Designing a minibinder for a winged helix-turn-helix regulator

The binder covers a surface of helices, strands and adjoining loops on a winged helix-turn-helix transcriptional regulator from unclassified Theionarchaea. All structures and binding outcomes here are computed estimates, and none has been measured.

Target sequence: MDNKEEFPCQILINPIDRTHNQKVRWYMDEKREENFLKMLGLKATKRILEFLDENGTAQYKQLQQFVNTHTLNTRMRELLDYNLVEHHLVREDVRKEWYEPTEKGKKVLHHLREMVHLIEE

Starting binder, 67 residues: DYFDALYPDFEPLADDLSPAEQAEVRRLAREAWDERPGAEKEEPSPDDPGILFHYFMRAYQRVRAAR

Computed backbone of the complex, before any changes:
């Protein structure tokens, strides 16, 4: 069983108790940080961000060439949720979709590369 | 039906939601899929689910944000 969280972070707030709200918000911030760091350590995350940085854009099917579909769906959900990538859809006579890195996504990749360089030194 | 054939691949992505919320994601995704610009012209390839994934993700994020 995945360690699935049953409670949305924002719903735990009790508006009557400000001390309780601060502790709940701190807990939710810590959980979000923990989940983010876990996502960064998954093998497809850096690979997808690098592909986008190198190519500027990527279609879903291009990412499928090096990430299996199951993993791709999960990772893209997370990357979209953290606003590291954005998905575009343009309709004309030919359906087009693609991903682009956000500015935040570019900065995250930069820092990942710097951290990797530190352990390679 | 293209939607019905591919949607099961996305269901695990919404496992963090209640069953009622998961049903709402499917309903919203179906609605947006059926009303998409150019829907009358052609279906995408079954091998390329990226457009349907887009509509699923928009529905999922909307339902999750409303929690």
């Amino acid at each position: 069983m995945d360690n699935k969280e049953e409670f949305p972070c924002q719903i735990l707030i009790n508006p009557i108790d400000r001390t309780h709200n601060q502790k709940v918000r701190w807990y939710m911030d810590e959980k979000r940080e923990e989940n983010f760091l876990k996502m960064l350590g998954l093998k497809a995350t850096k690979r997808i961000l690098e592909f986008l940085d190198e190519n500027g854009t990527a279609q879903y099917k291009q990412l499928q060439q090096f990430v299996n579909t199951h993993t791709l769906n999960t990772r893209m959900r997370e990357l979209l949720d953290y606003n590291l990538v954005e998905h575009h859809l343009v309709r004309e006579d030919v359906r087009k979709e693609w991903y682009e890195p956000t500015e935040k996504g570019k900065k995250v990749l930069h820092h990942l590369r710097e951290m990797v360089h530190l352990i390679e030194e | 039906d293209y939607f019905d054939a591919l949607y099961p691949d996305f269901e695990p992505l919404a496992d963090d939601l209640s069953p009622a919320e998961q049903a709402e994601v499917r309903r919203l995704a179906r609605e947006a899929w059926d009303e998409r610009p150019g829907a009358e012209k052609e279906e995408p390839s079954p091998d390329d689910p990226g457009i349907l994934f887009h509509y699923f993700m928009r529905a999922y994020q909307r339902v999750r944000a409303a929690r």

The target's helices present Tyr60, Lys61, Asn73, Met76, Arg77, Leu80 and Asp81. Its strands carry His87, His88, Leu89 and Glu97, and a loop holds Arg91 and Arg95. Each variant makes substitutions in the binder's best design so far and is compared with that design, which stays in place unless bettered.

1. Problem: Would P49H with Y55L hurt the binder's grip on the target? Solution: No, predicted binding holds about steady, and neither substitution is kept. In binder helix 3, His49 retains proline's contact with target Tyr60 and reaches Thr69, while Leu55 only grazes target Leu89, where tyrosine packed. The pose shifts, and gains and losses may cancel.

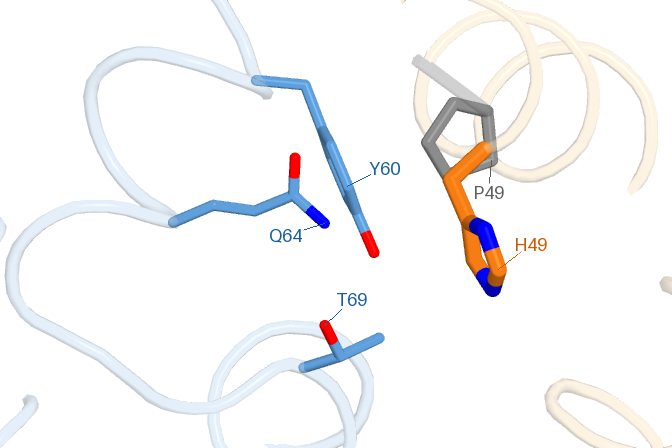
P49H beside target Tyr60, Gln64 and Thr69, with the old side chain gray, the new one orange and target residues blue. Only one of the repeated predictions is pictured each time, with dashes for its possible hydrogen bonds; only those that persist from model to model count as bonds in the text.

2. Problem: What is the binding consequence of G50K with Y60W? Solution: Greatly reduced predicted binding, with no reliable pose. In helix 3, binder Gly50 originally brushes target Tyr60, His87 and Glu97, and binder Tyr60 hydrogen-bonds to target Arg77. Lysine may not fit where glycine does, or tryptophan may forfeit that bond.

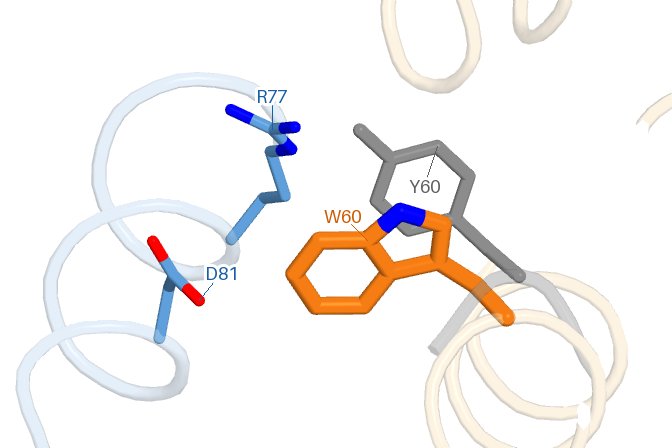
Y60W with target Arg77 and Asp81.

3. Problem: Is G50D with F53Y an upgrade or a downgrade? Solution: A large predicted downgrade, leaving the binder's placement uncertain. Binder Phe53, in helix 3, lies against target Tyr60, Asn73 and Met76, where an added hydroxyl could be costly to bury. Aspartate at binder position 50 could also crowd the surface or repel target Glu97.

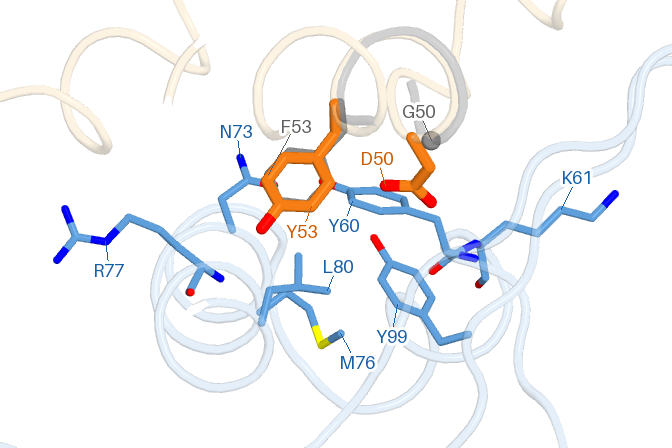
F53Y and G50D laid onto the earlier pose, with target Tyr60, Lys61, Asn73 and Met76.

4. Problem: Can I combine L13S, D15E and D48L without losing binding? Solution: No, predicted binding drops sharply, and no dependable pose emerges. Binder Leu13, in helix 1, rests on target Asn73, Thr74 and Arg77, packing that little serine probably cannot supply. The binder's loop residue Asp15 has no lasting contact, but its helix 3 residue Asp48 touches target Lys61, so that substitution may also contribute.

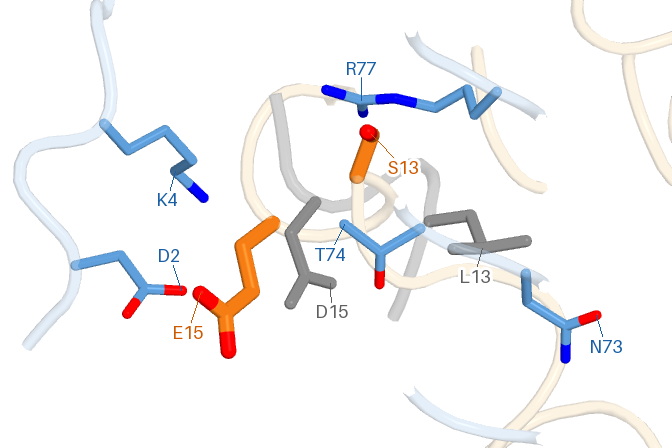
L13S and D15E laid onto the earlier pose, with target residues including Asn73, Thr74 and Arg77.

5. Problem: Would S45D with P46D make binding worse or better? Solution: Better, by prediction, and both are carried forward. Neither binder loop position previously has a steady contact. Now Asp45 forms a salt bridge with target Arg95, and Asp46 skims target Lys61. In the shifted pose, binder Asp47 also pairs with Lys61. Added negative charge plausibly suits these basic residues, though neither substitution is tested alone.

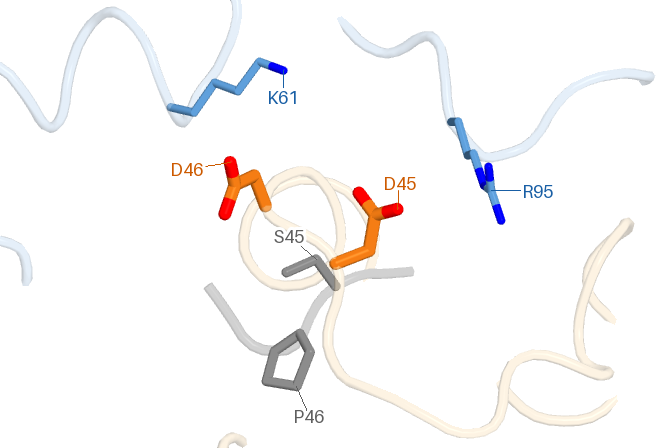
S45D and P46D with target Lys61 and Arg95.

6. Problem: Would R36K with F53M weaken the binder's hold? Solution: No, it is predicted to improve it, and both are kept. In helix 3, Met53 preserves phenylalanine's contacts with target Tyr60 and Met76, trading Asn73 and Tyr99 for His87. Binder loop position 36 leaves target Val94 and grazes Arg91, which gains a salt bridge with binder Glu35. Flexible methionine may fit better, but the gain belongs to the pair.

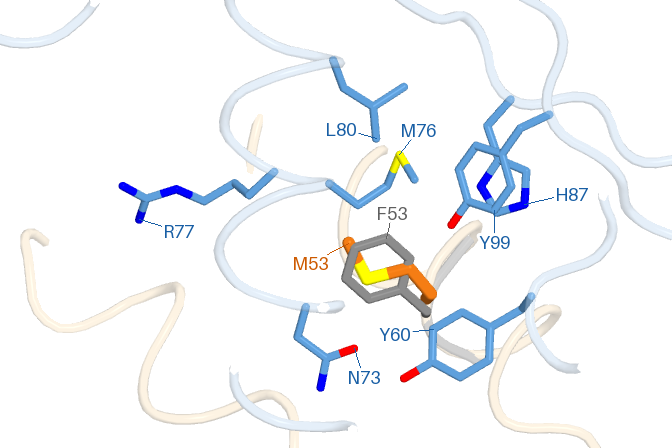
F53M among target Tyr60, Asn73, Met76, His87 and Tyr99.

7. Problem: How does E35Y with Y55E affect binding? Solution: Predicted binding is essentially unaltered, so neither is adopted. In helix 2, Tyr35 replaces glutamate's salt bridge to target Arg91 with a backbone hydrogen bond. In helix 3, Glu55 gives up packing against target Leu89 and Arg95 but pairs with Arg91, which may compensate. The bridge from binder Arg64 to target Asp81 also disappears.

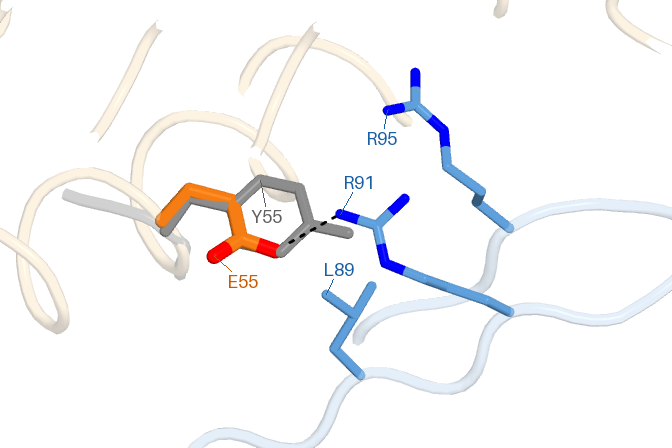
Y55E with target Leu89, Arg91 and Arg95.

8. Problem: Is Y55M with R64L a step up or down? Solution: A long step down in predicted binding, without a trustworthy pose. These helix 3 substitutions remove the ring lying on target Leu89 and Arg95 and the charge paired with target Asp81. Variant 7 loses those contacts harmlessly, so their loss alone does not explain the result.

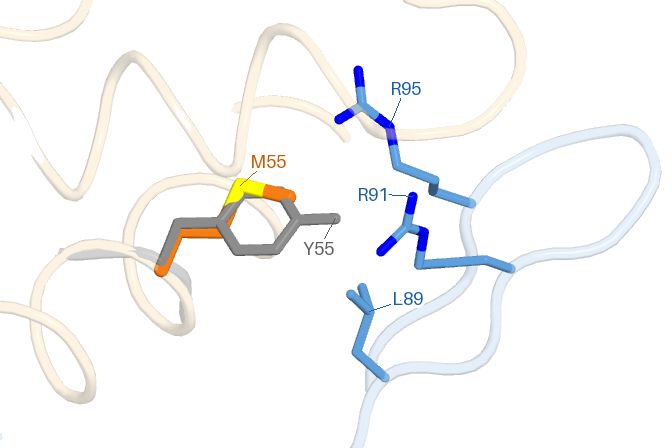
Y55M laid onto the earlier pose, with target Leu89, Arg91 and Arg95.

9. Problem: Can I order L13T, I51Y and M57H together without worrying about binding? Solution: No, binding is expected to fall steeply. In helix 1, Thr13 loses leucine's hold on target Asn73 and Arg77. In helix 3, Tyr51 adds hydrogen bonds to the backbone of target Arg95 and Lys96, while His57 leaves target Arg77 and bonds to Tyr99. The pose shifts, and the new bonds apparently cannot repay the lost contacts.

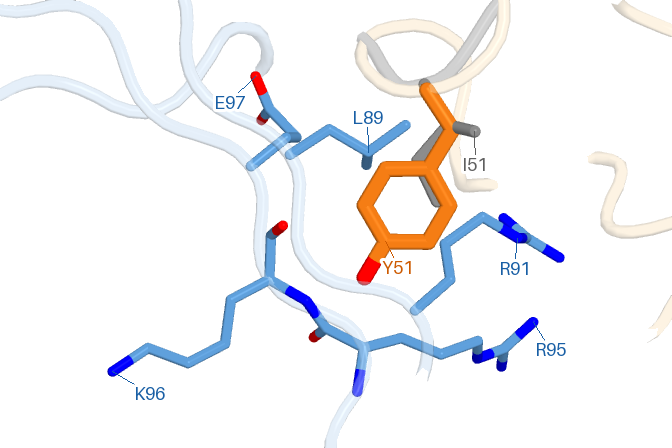
I51Y with target Leu89, Arg91, Arg95, Lys96 and Glu97.

10. Problem: Hypothetically, would K36R, H54F and Q61N make this binder worse or better? Solution: Better in predicted binding, and all are carried forward. In helix 3, Phe54 covers target His87, His88 and Leu89 as histidine did, and Asn61 drops a faint contact with target Asp81. The restored loop Arg36 sits near the like-charged target Arg95, yet binder Asp47 and Asp48 gain salt bridges to target Lys61 and Arg95, respectively. A more hydrophobic ring may suit the strand, although its share is not isolated.

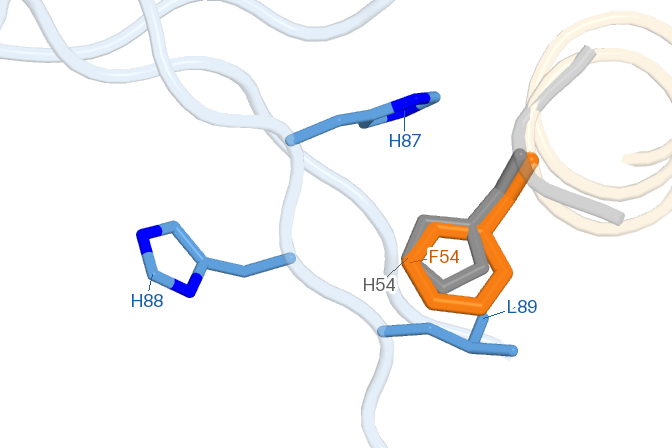
H54F with target His87, His88 and Leu89.

11. Problem: Would D16F with I51Y hurt the binder's grip? Solution: Yes, modelled binding weakens greatly. Binder loop position 16 has no stable contact before or after. In helix 3, Tyr51 keeps isoleucine's contact with target Arg95, bonds to its backbone and reaches Leu89. However, the pose moves, breaking binder Leu13's backbone bond to target Arg77 and binder Asp47's bridge to target Lys61. The bulkier ring may displace the binder.

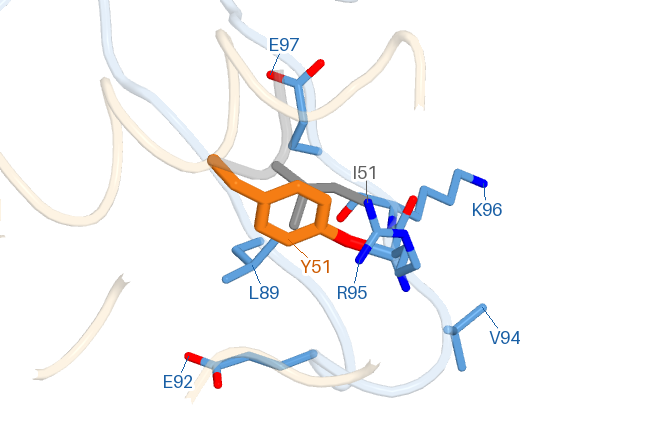
I51Y with target Leu89, Val94, Arg95 and Glu97.

12. Problem: What do K41R, D45N and D47N together mean for binding? Solution: Little predicted change, and none is retained. Binder loop positions 41 and 45 only skim target Arg95, before and after. In helix 3, Asn47 exchanges the salt bridge with target Lys61 for hydrogen bonds to Gln59, Lys61 and the Arg95 backbone, seemingly an even trade.

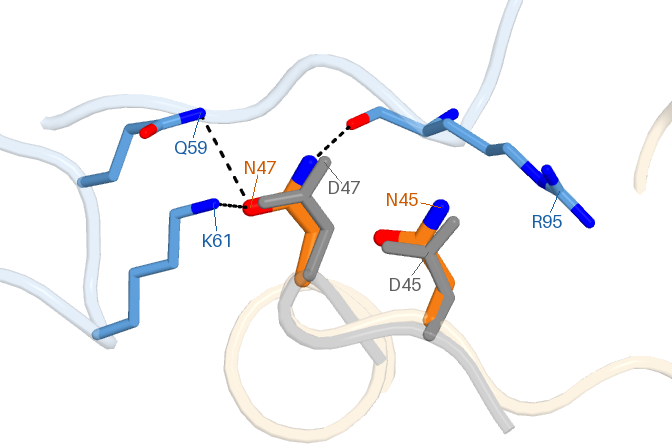
D47N and D45N with target Gln59, Lys61 and Arg95.

13. Problem: Is the variant with D9N, I51G and R64H an upgrade or a downgrade? Solution: A severe predicted downgrade, with no settled pose. Beforehand, binder Asp9 in helix 1 touches target Thr69 and Asn73, while Ile51 and Arg64 in helix 3 engage target Arg95 and Asp81, respectively. Glycine removes packing and may loosen the helix, and mostly neutral histidine is a poor salt bridge partner. Any of the substitutions could contribute.

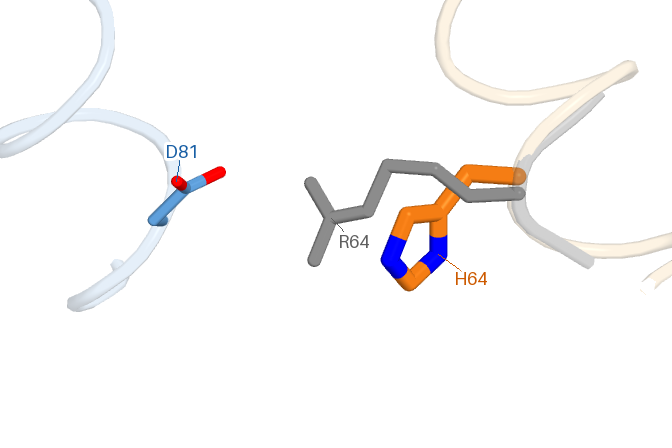
R64H laid onto the earlier pose, with target Asp81.

14. Problem: Can I introduce L13F and Y55F without sacrificing binding? Solution: No, computed binding falls a long way. In helix 1, Phe13 touches target Asn73 and Thr74 but loses leucine's packing and backbone bond with Arg77. In helix 3, Phe55 still rests on target Leu89, while binder Arg64 parts from target Asp81. Position 13 is the likelier cause, since position 55 tolerates larger changes in variants 1 and 7.

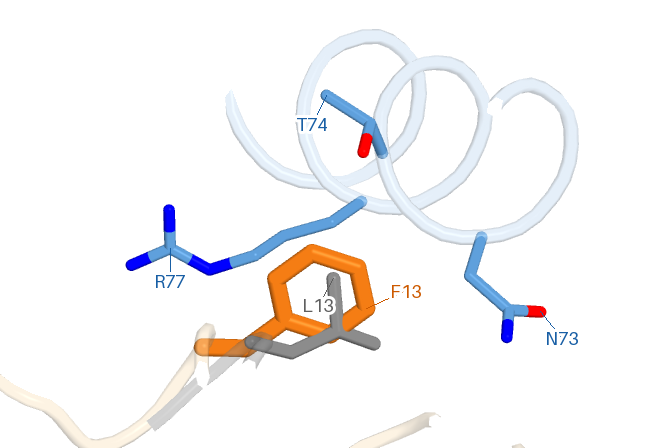
L13F with target Asn73, Thr74 and Arg77.

15. Problem: Would G38Q with D47Q leave binding worse or better? Solution: Neither, by prediction, so the best design so far stands. In the binder's loop, Gln38 loses glycine's slight touch on target Arg95. In helix 3, Gln47 swaps the bridge to target Lys61 for hydrogen bonds to Gln59 and the Lys96 backbone, again suggesting that a neutral polar side chain can serve here.

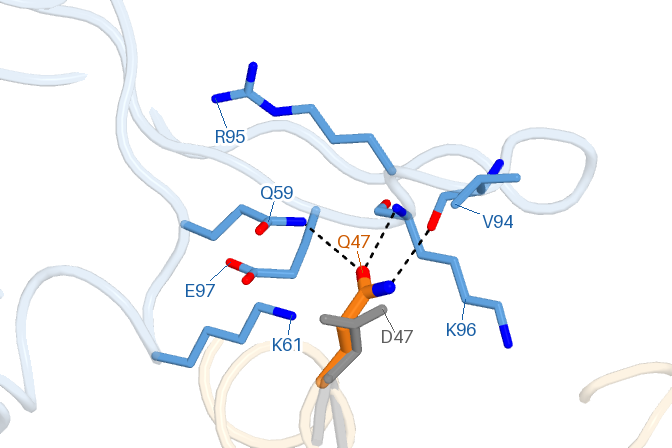
D47Q with target Gln59, Lys61, Arg95 and Lys96.

16. Problem: Would P37D with G50H loosen the binder's hold? Solution: Yes, predicted binding is far weaker, and the pose is unresolved. The binder's loop Pro37 lies against target Arg91 and Glu92, packing that aspartate may lose. Histidine at helix 3 position 50 may collide with target Tyr60, His87 or Glu97, consistent with the other replacements of this glycine.

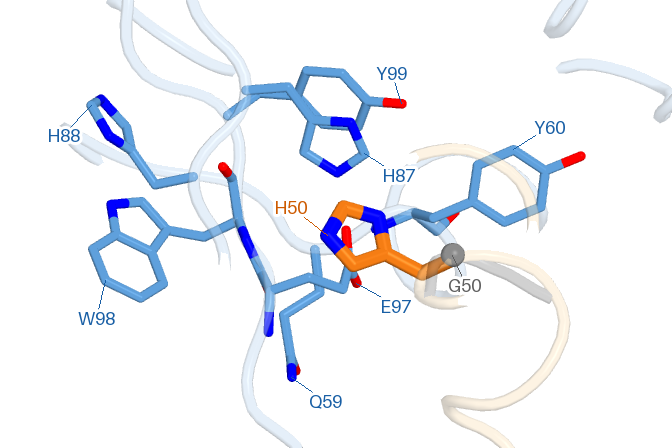
G50H laid onto the earlier pose, with target residues including Tyr60, His87 and Glu97.

17. Problem: What happens to binding with F10W and D16S? Solution: It is predicted to fall heavily, with no credible pose. Binder Phe10, in helix 1, nestles against target Tyr60 and Asn73, whereas the binder's loop Asp16 has no steady partner. An oversized tryptophan is therefore the more plausible cause.

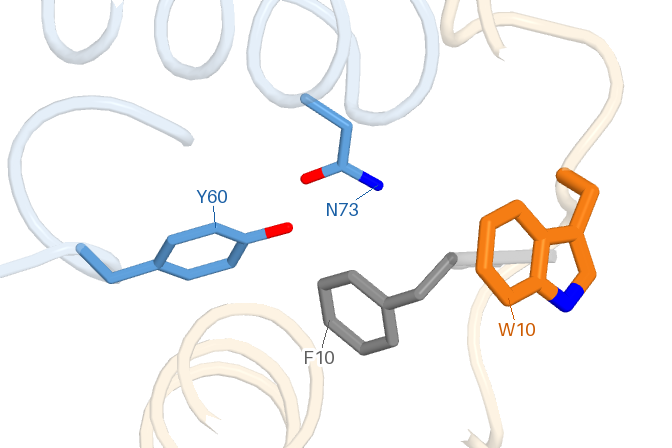
F10W laid onto the earlier pose, with target Tyr60 and Asn73.

The best design overall is variant 10: DYFDALYPDFEPLADDLSPAEQAEVRRLAREAWDERPGAEKEEPDDDDPGILMFYFMRAYNRVRAAR

It carries S45D, P46D, F53M, H54F and Q61N. Its interface is confidently modelled, and it is predicted to bind far better than the start.

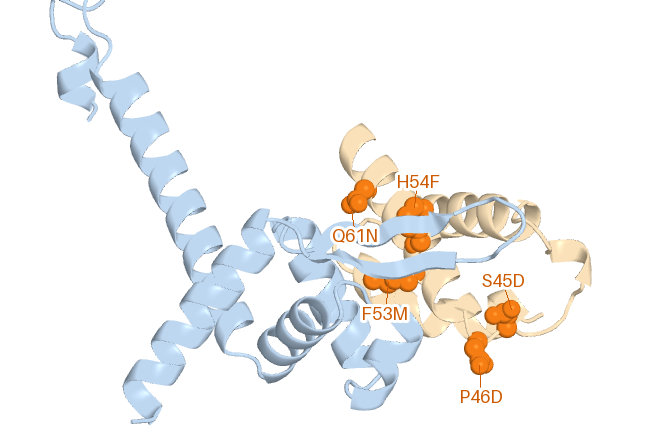
The whole final complex, with the target pale blue, the binder pale orange and side chains that differ from the start as orange spheres.

For this target, the predictions favor a hydrophobic center on binder helix 3: Met53 against target Tyr60, Met76 and His87, Phe54 along the target's His87 to Leu89 strand, and Met57 on target Arg77 and Leu80. Binder helix 1 adds Phe10 and Leu13 around target Asn73, with the leucine also holding Arg77. At the edges, they favor an acidic stretch at binder positions 45 to 48 facing target Lys61 and Arg95, binder Pro37 on the target's loop, and binder Arg64 opposite target Asp81. Binder position 47 also accepts amides, and position 55 tolerates some variety.

The predictions disfavor variants that add a side chain at binder Gly50, enlarge Phe10, make Leu13 polar or aromatic, turn Ile51 into tyrosine or glycine, or replace Arg64. These cautions are inferred from combined substitutions, but together they suggest preserving a close fit before adding bulk or hydrogen bonds.